The target is immunity protein 50 of a polymorphic toxin system from Burkholderiales.

Target sequence: MTLSYLDFDYSEDYEGAGTFDAMASVSPQQWPALQSEVAQVLTWCQQQFPQGPAPLEDGGDWDYDLQGSEETVAPLALQFNAATGAIERRAGAPGAPRITLTLSVSGSPSFCQALRSAFDLS

Starting minibinder sequence: MSPIEEFLALLTPRQREIAEGFLAEAEANADKGAIVRILMKELSRRLFRKEGLPLTRETWKALRAAFRQIYEEAKRQ

Predicted structure:
């Protein structure tokens, strides 16, 4: 399976358990496709490793962390008022929102090997 | 600069104080992968959700690289 939005980086701890970390920043028009990719990854994890998600220290095969933010930018119009000595400000109209999502997926060595193979990850 | 130093350079003084605490705990437990993962997750949530660090490619990758340094140094021992 090939991912268009999620670009994973990988690290291992001392004991060989690994973590795949990805971030995507998308427009609202792209958001449904990003959601679908995240769902594909997590659904695969659940189906192949049903002893998760759960903390690895509690015997789980894998776990995940999913964070998101949505932001808009509203420019400020700034002007010096020489009569009063003040800086006057006025907010401009906000632009289109930008949605950022991070996904971390952690697991045992066998989980990490399987995930890497299934999604052709480095 | 090391990945940890690069990460800390992106932070305000308050954010840096918080991050240094989490990183010190992670270094003290570098041979315990579950603890390091928990600390990374908690620091990430603390900085990005509570302390106003913008979630960008630069800040997110720098945080991850800092914790990766801890993993890599532990493996060399």
């Amino acid at each position: 399976m090939t991912l268009s939005y999620l670009d994973f980086d990988y690290s291992e701890d001392y004991e060989g358990a690994g973590t795949f970390d990805a971030m995507a920043s998308v427009s609202p028009q792209q958001w449904p496709a990003l959601q679908s990719e995240v769902a594909q990854v997590l659904t695969w994890c659940q189906q192949q490793f049903p002893q998760g998600p759960a903390p690895l220290e509690d015997g789980g095969d894998w776990d995940y962390d999913l964070q998101g933010s949505e932001e808009t930018v509203a420019p400020l119009a700034l002007q010096f008022n020489a009569a009063t000595g003040a800086i006057e400000r006025r907010a401009g109209a906000p632009g289109a929102p930008r949605i950022t999502l991070t996904l971390s997926v952690s697991g045992s060595p066998s989980f990490c090997q399987a995930l890497r193979s299934a999604f052709d990850l480095s | 600069m090391s990945p940890i130093e690069e990460f800390l350079a992106l932070l305000t003084p308050r954010q840096r104080e918080i991050a240094e605490g989490f990183l010190a705990e992670a270094e003290a437990n570098a041979d315990k992968g579950a603890i390091v993962r928990i600390l990374m997750k908690e620091l990430s949530r603390r900085l990005f959700r509570k302390e106003g660090l913008p979630l960008t490619r630069e800040t997110w990758k720098a945080l991850r690289a800092a914790f990766r340094q801890i993993y890599e140094e532990a493996k060399r021992q």

All structures and effects described here come from computational prediction, and no binding was measured.

Round 1 tests L55I in a binder loop, where the leucine rests against target M23, T100 and T102. The substitution is worth a look because it barely moves predicted binding. The isoleucine gives up those contacts and meets target G68 instead, suggesting that a similar hydrophobic side chain can settle nearby at little cost. The starting design remains the parent sequence, the best so far and the basis of the next variant.

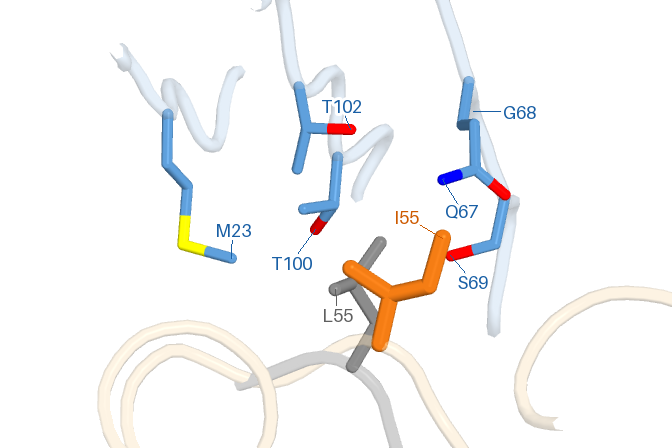
L55I near target M23, G68, T100 and T102, with the old side chain gray, the new one orange and target residues blue. Here and below, any dashes link polar atoms that lie close in one sampled model; some don't hold up in repeat predictions, and the text doesn't count them.

Round 2 makes Y71E in binder helix 4, where the tyrosine lies against target E12 and D13. After Y71E, the binder is predicted to bind much as before. The glutamate still touches D13 but brings a like charge close to it, which appears to be tolerated without offering any advantage. Y71 is kept.

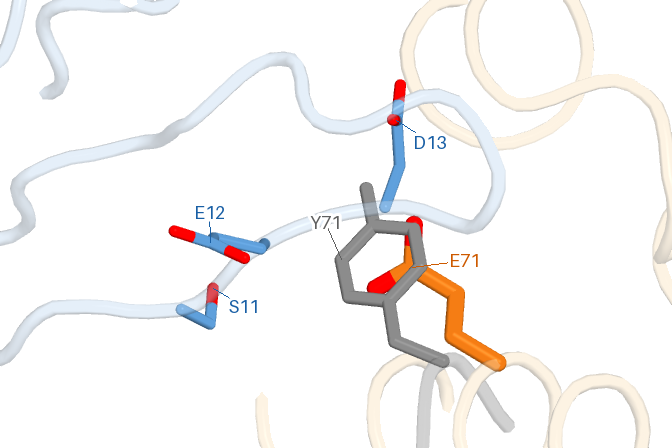
Y71E beside target S11, E12 and D13.

Round 3 introduces D31K at a binder loop position that contacts target Y14. The predicted effect on binding is favorable. The lysine also lies against Y14, and binder K75 gains a hydrogen bond to the backbone of target E12. Because Y14 sits among the acidic E12, D13 and E15, trading a negative charge for a positive one probably suits this region. D31K enters the parent sequence.

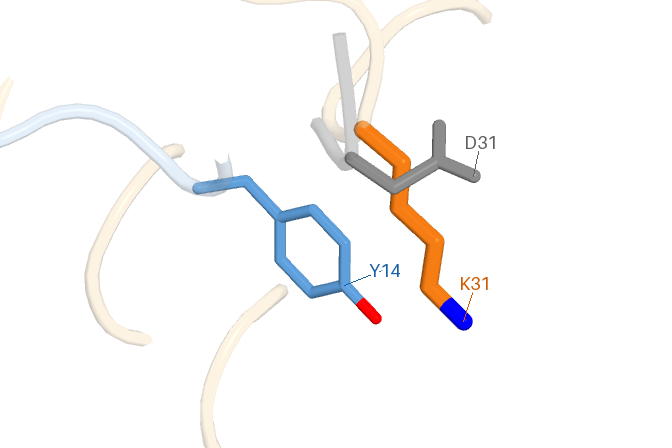
D31K beside target Y14.

Round 4 tests K41R in binder helix 3, where the lysine leans on target D65. In summary, K41R is a neutral change in the prediction. The arginine keeps both the contact and the positive charge, which may be why the two are interchangeable here. The parent sequence retains K41.

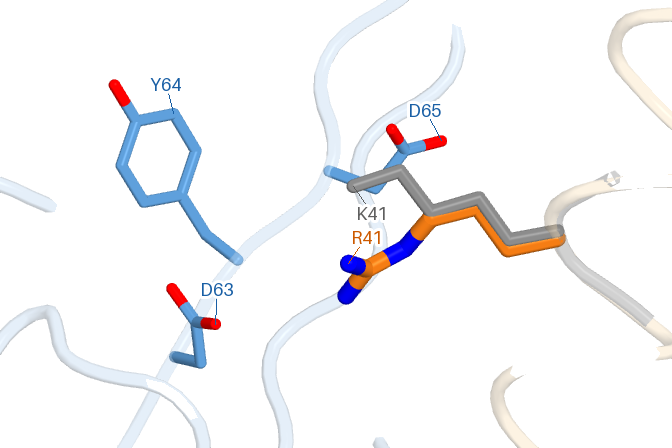
K41R with target D63, Y64 and D65.

Round 5 makes R46A, replacing a helix 3 arginine that has no persistent contact with the target. Under R46A, the predicted affinity stays about level. The alanine forms no lasting contact either, so this side chain seems to contribute little to the interface. The substitution is not carried forward.

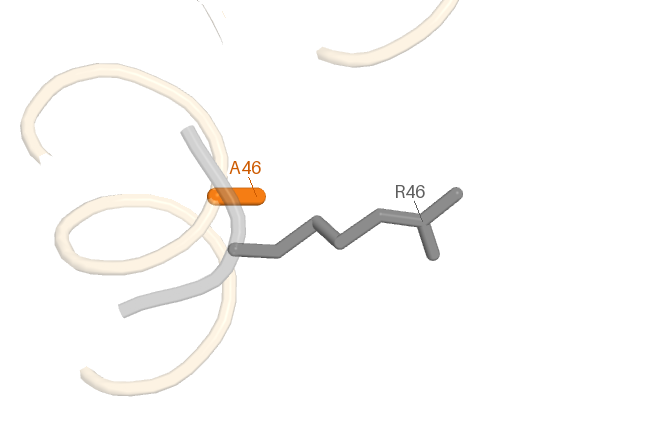
R46A, with no target residue close enough to be drawn.

Round 6 introduces R68V in binder helix 4, where the arginine lies against target S11. R68V merits attention because it greatly improves predicted binding. The valine keeps the S11 contact, while binder R64, one helical turn away, now touches target D9 and hydrogen bonds to the backbone of target Y10. A small, uncharged neighbor plausibly leaves R64 free to settle against this strand. R68V joins D31K in the parent sequence.

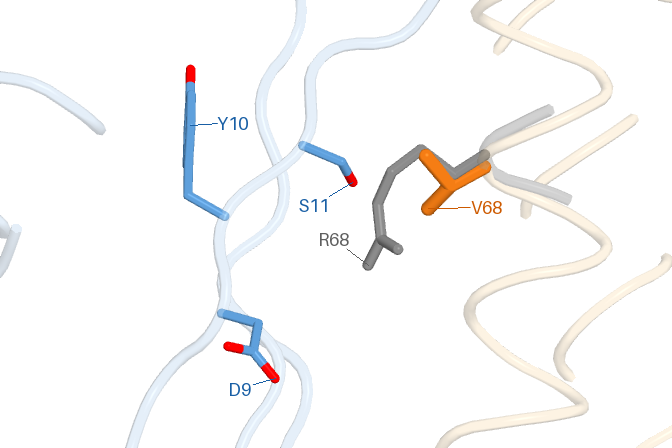
R68V beside target D9, Y10 and S11.

Round 7 returns to the binder lysine next to target D65 with K41I. After this substitution, the binder is expected to bind far more loosely. The isoleucine still touches D65, but binder V68 loses its contact with target S11. The likely cost is that a branched hydrocarbon cannot complement the aspartate's negative charge as lysine and arginine can. K41 stays.

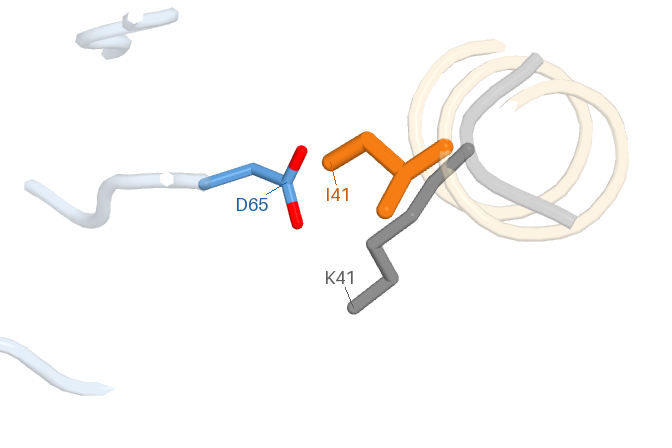
K41I beside target D65.

Round 8 tests G33P in binder helix 3, where the glycine backbone hydrogen bonds to target E15. The computed effect on binding is strongly unfavorable. The proline presses against target D13 and E15 without that bond; elsewhere, binder R37 gains contact with target L56 and binder V68 parts from target S11. Proline has no backbone amide hydrogen to donate and adds a rigid ring at a close approach, either of which could explain the loss. G33 is retained.

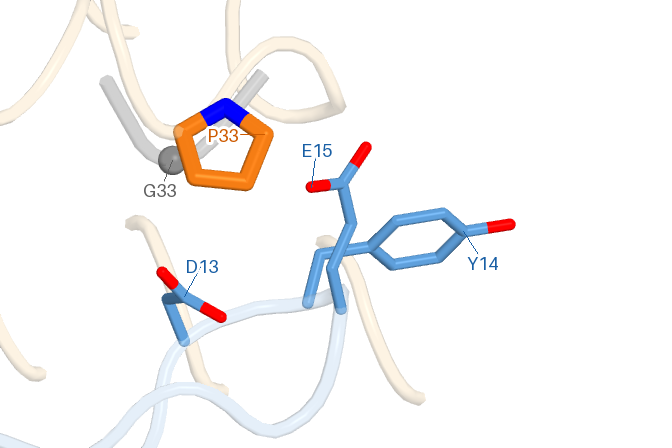
G33P with target D13, Y14 and E15.

Round 9 makes K41N, placing a polar, uncharged residue where the binder lysine meets target D65. In summary, K41N is a large predicted setback. The asparagine remains against D65, but binder R64 loses its hydrogen bond to the target Y10 backbone. Taken with the isoleucine and arginine variants, this suggests that the position needs a long, positively charged side chain and that polarity alone is insufficient. The parent sequence is unchanged.

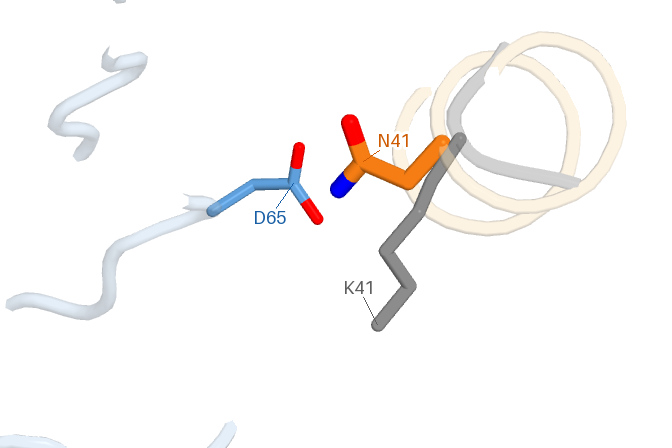
K41N beside target D65.

Round 10 introduces K75R in binder helix 4, where the lysine hydrogen bonds to the target E12 backbone and lies against target Y14. Under K75R, the modelled affinity moves downward. The arginine bonds to the backbones of both E12 and D13 but leaves Y14, which binder A74 now touches, and the contact between binder V68 and target S11 is lost. The broader arginine head may shift how the helix sits, outweighing the added hydrogen bonding. K75 is kept.

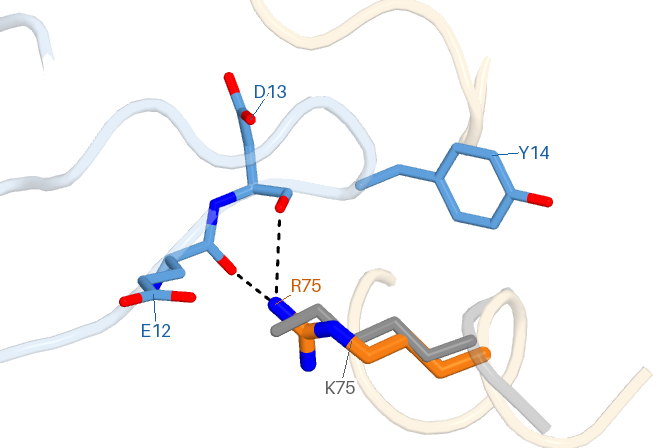
K75R with target E12, D13 and Y14.

Round 11 tests A30V at a binder loop position that only grazes target Y14. A30V is of interest because it impairs predicted binding. The valine makes similarly faint contact, and binder A74 comes to rest against Y14. These contacts do not explain the decline. The parent sequence keeps A30.

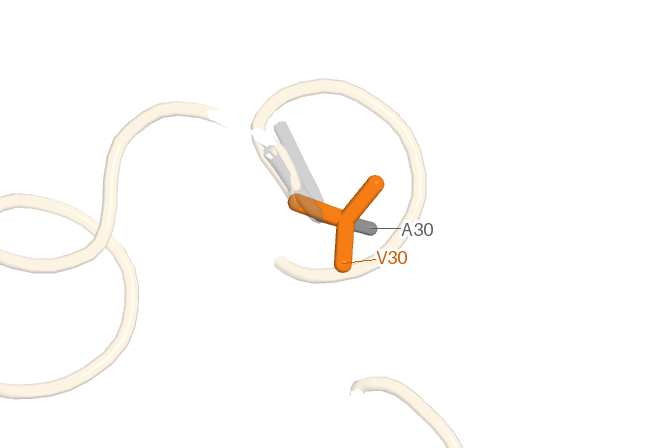
A30V, with no target residue near enough to be shown.

Round 12 makes M40R in binder helix 3, where the methionine scarcely reaches target D21. After M40R, the binder is predicted to bind more tightly. The arginine forms a salt bridge with D21. Binder I38 and L55 also pick up contacts with target E57 and G68, respectively, and binder R49 hydrogen bonds to target Q67, although binder V68 eases away from target S11. The gain probably comes from giving an acidic strand residue an oppositely charged partner. It also suggests that losing the S11 contact is not by itself what harms earlier variants. M40R is added to the parent sequence.

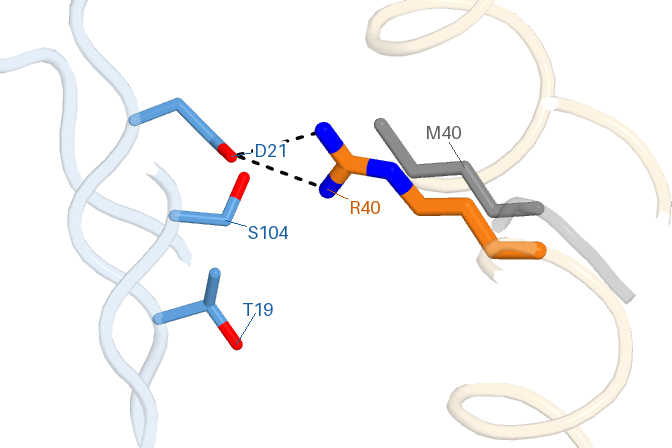
M40R with target T19, D21 and S104.

Round 13 tests V68R, restoring the starting residue where the binder valine now just brushes target S11. The modelled effect on binding is strongly unfavorable. Binder R68 and R64 both form salt bridges with target D9, and binder R40 hydrogen bonds to target S104, yet R64 loses its bond to the target Y10 backbone. This mirrors round 6 and supports the inference that valine helps by letting R64 reach that backbone, an arrangement the added salt bridges do not make up for. V68 stays.

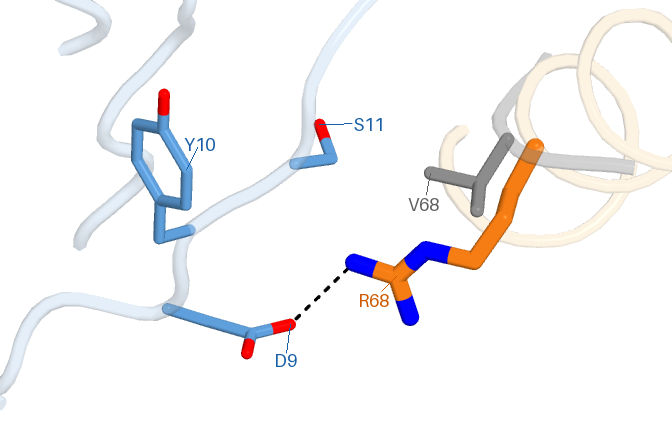
V68R beside target D9, Y10 and S11.

Round 14 introduces I38R in binder helix 3, where the isoleucine sits against E57 in a target loop. In summary, I38R is predicted to be a neutral change. Despite its complementary charge, the arginine finds no stable partner on the target, and the isoleucine contact appears dispensable. The parent sequence retains I38.

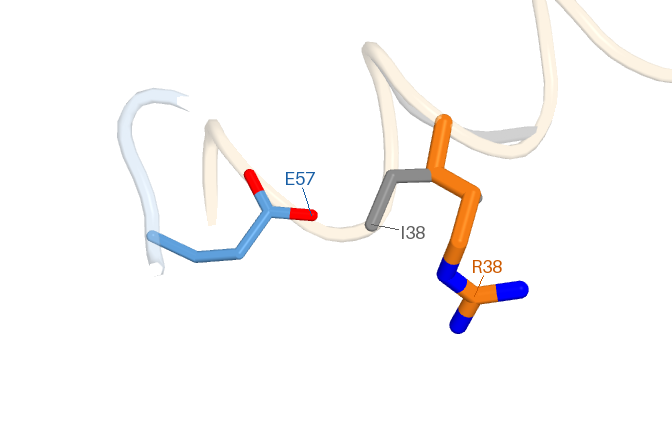
I38R near target E57.

Round 15 repeats K41R on the current parent sequence, in which the lysine still contacts target D65. Under K41R, the computed affinity again hardly moves. The arginine stays against D65 and this time adds a salt bridge with target D63. Positive charge near D65 seems to be the main requirement, with little to gain from the extra pairing. K41 is retained.

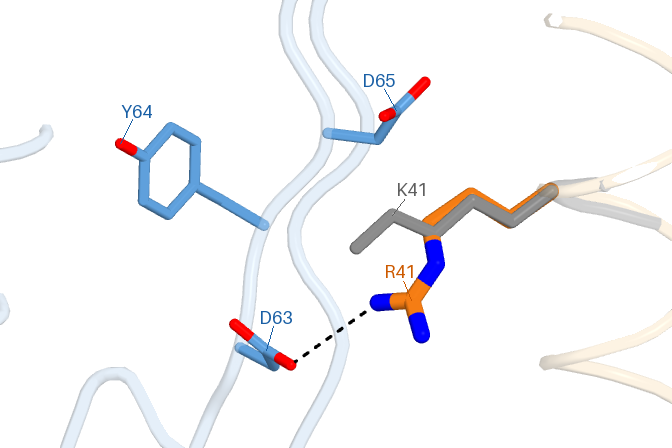
K41R beside target D63, Y64 and D65.

Round 16 makes I38T, putting a smaller, polar residue where the binder isoleucine meets target E57. I38T is worth noting because it leaves predicted binding essentially unchanged. The threonine only skims E57, which, like the arginine result, implies that this contact carries little weight. The substitution is not adopted.

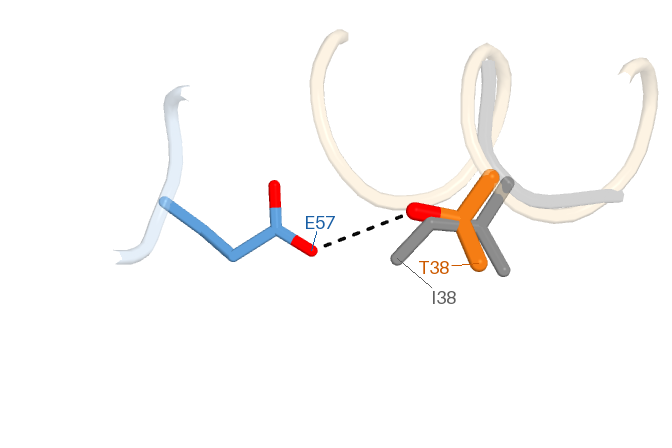
I38T near target E57.

The best design overall is the round 12 variant, which carries D31K, M40R and R68V. It ranks far above the starting design, and its interface is predicted with confidence.

Final minibinder sequence: MSPIEEFLALLTPRQREIAEGFLAEAEANAKKGAIVRILRKELSRRLFRKEGLPLTRETWKALRAAFVQIYEEAKRQ

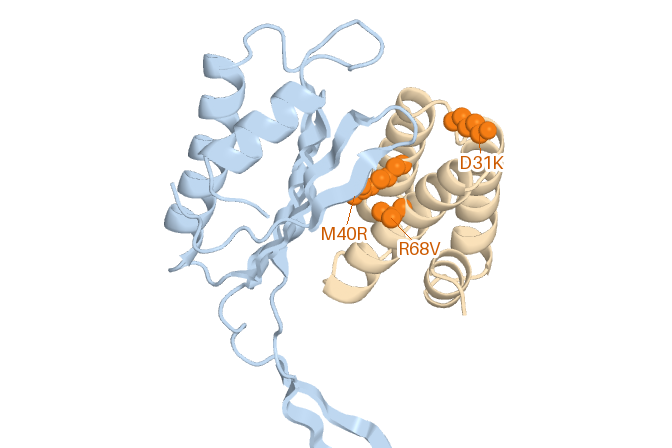
The whole final complex, with the target pale blue, the binder pale orange and the side chains that differ from the start as orange spheres.

Against this acidic target surface, the predictions favor positive charge at specific binder positions. In helix 3, R37, R40 and R45 form salt bridges with target D13, D21 and D65, respectively, and position 41 needs lysine or arginine beside D65. Around target E12 to E15, the favored binder residues are lysine at 31 and 75 and glycine at 33, whose backbone bonds to E15. In helix 4, R64 pairs with target D21 and reaches the target Y10 backbone, apparently helped by a small, uncharged valine at 68.

Binder L55 and W60 cover the patch around target M23 and T102, while binder S44 and R49 hydrogen bond to target Q67. Of these, only position 55 is varied, and it accepts isoleucine. Binder positions 38, 46 and 71 also tolerate the substitutions tried.

The predictions argue strongly against isoleucine or asparagine at binder position 41, proline at 33 and arginine at 68, and less strongly against arginine at 75 and valine at 30. They do not reward every added salt bridge or hydrogen bond, and they favor designs that complement the target's charge while preserving the backbone hydrogen bonds at the interface.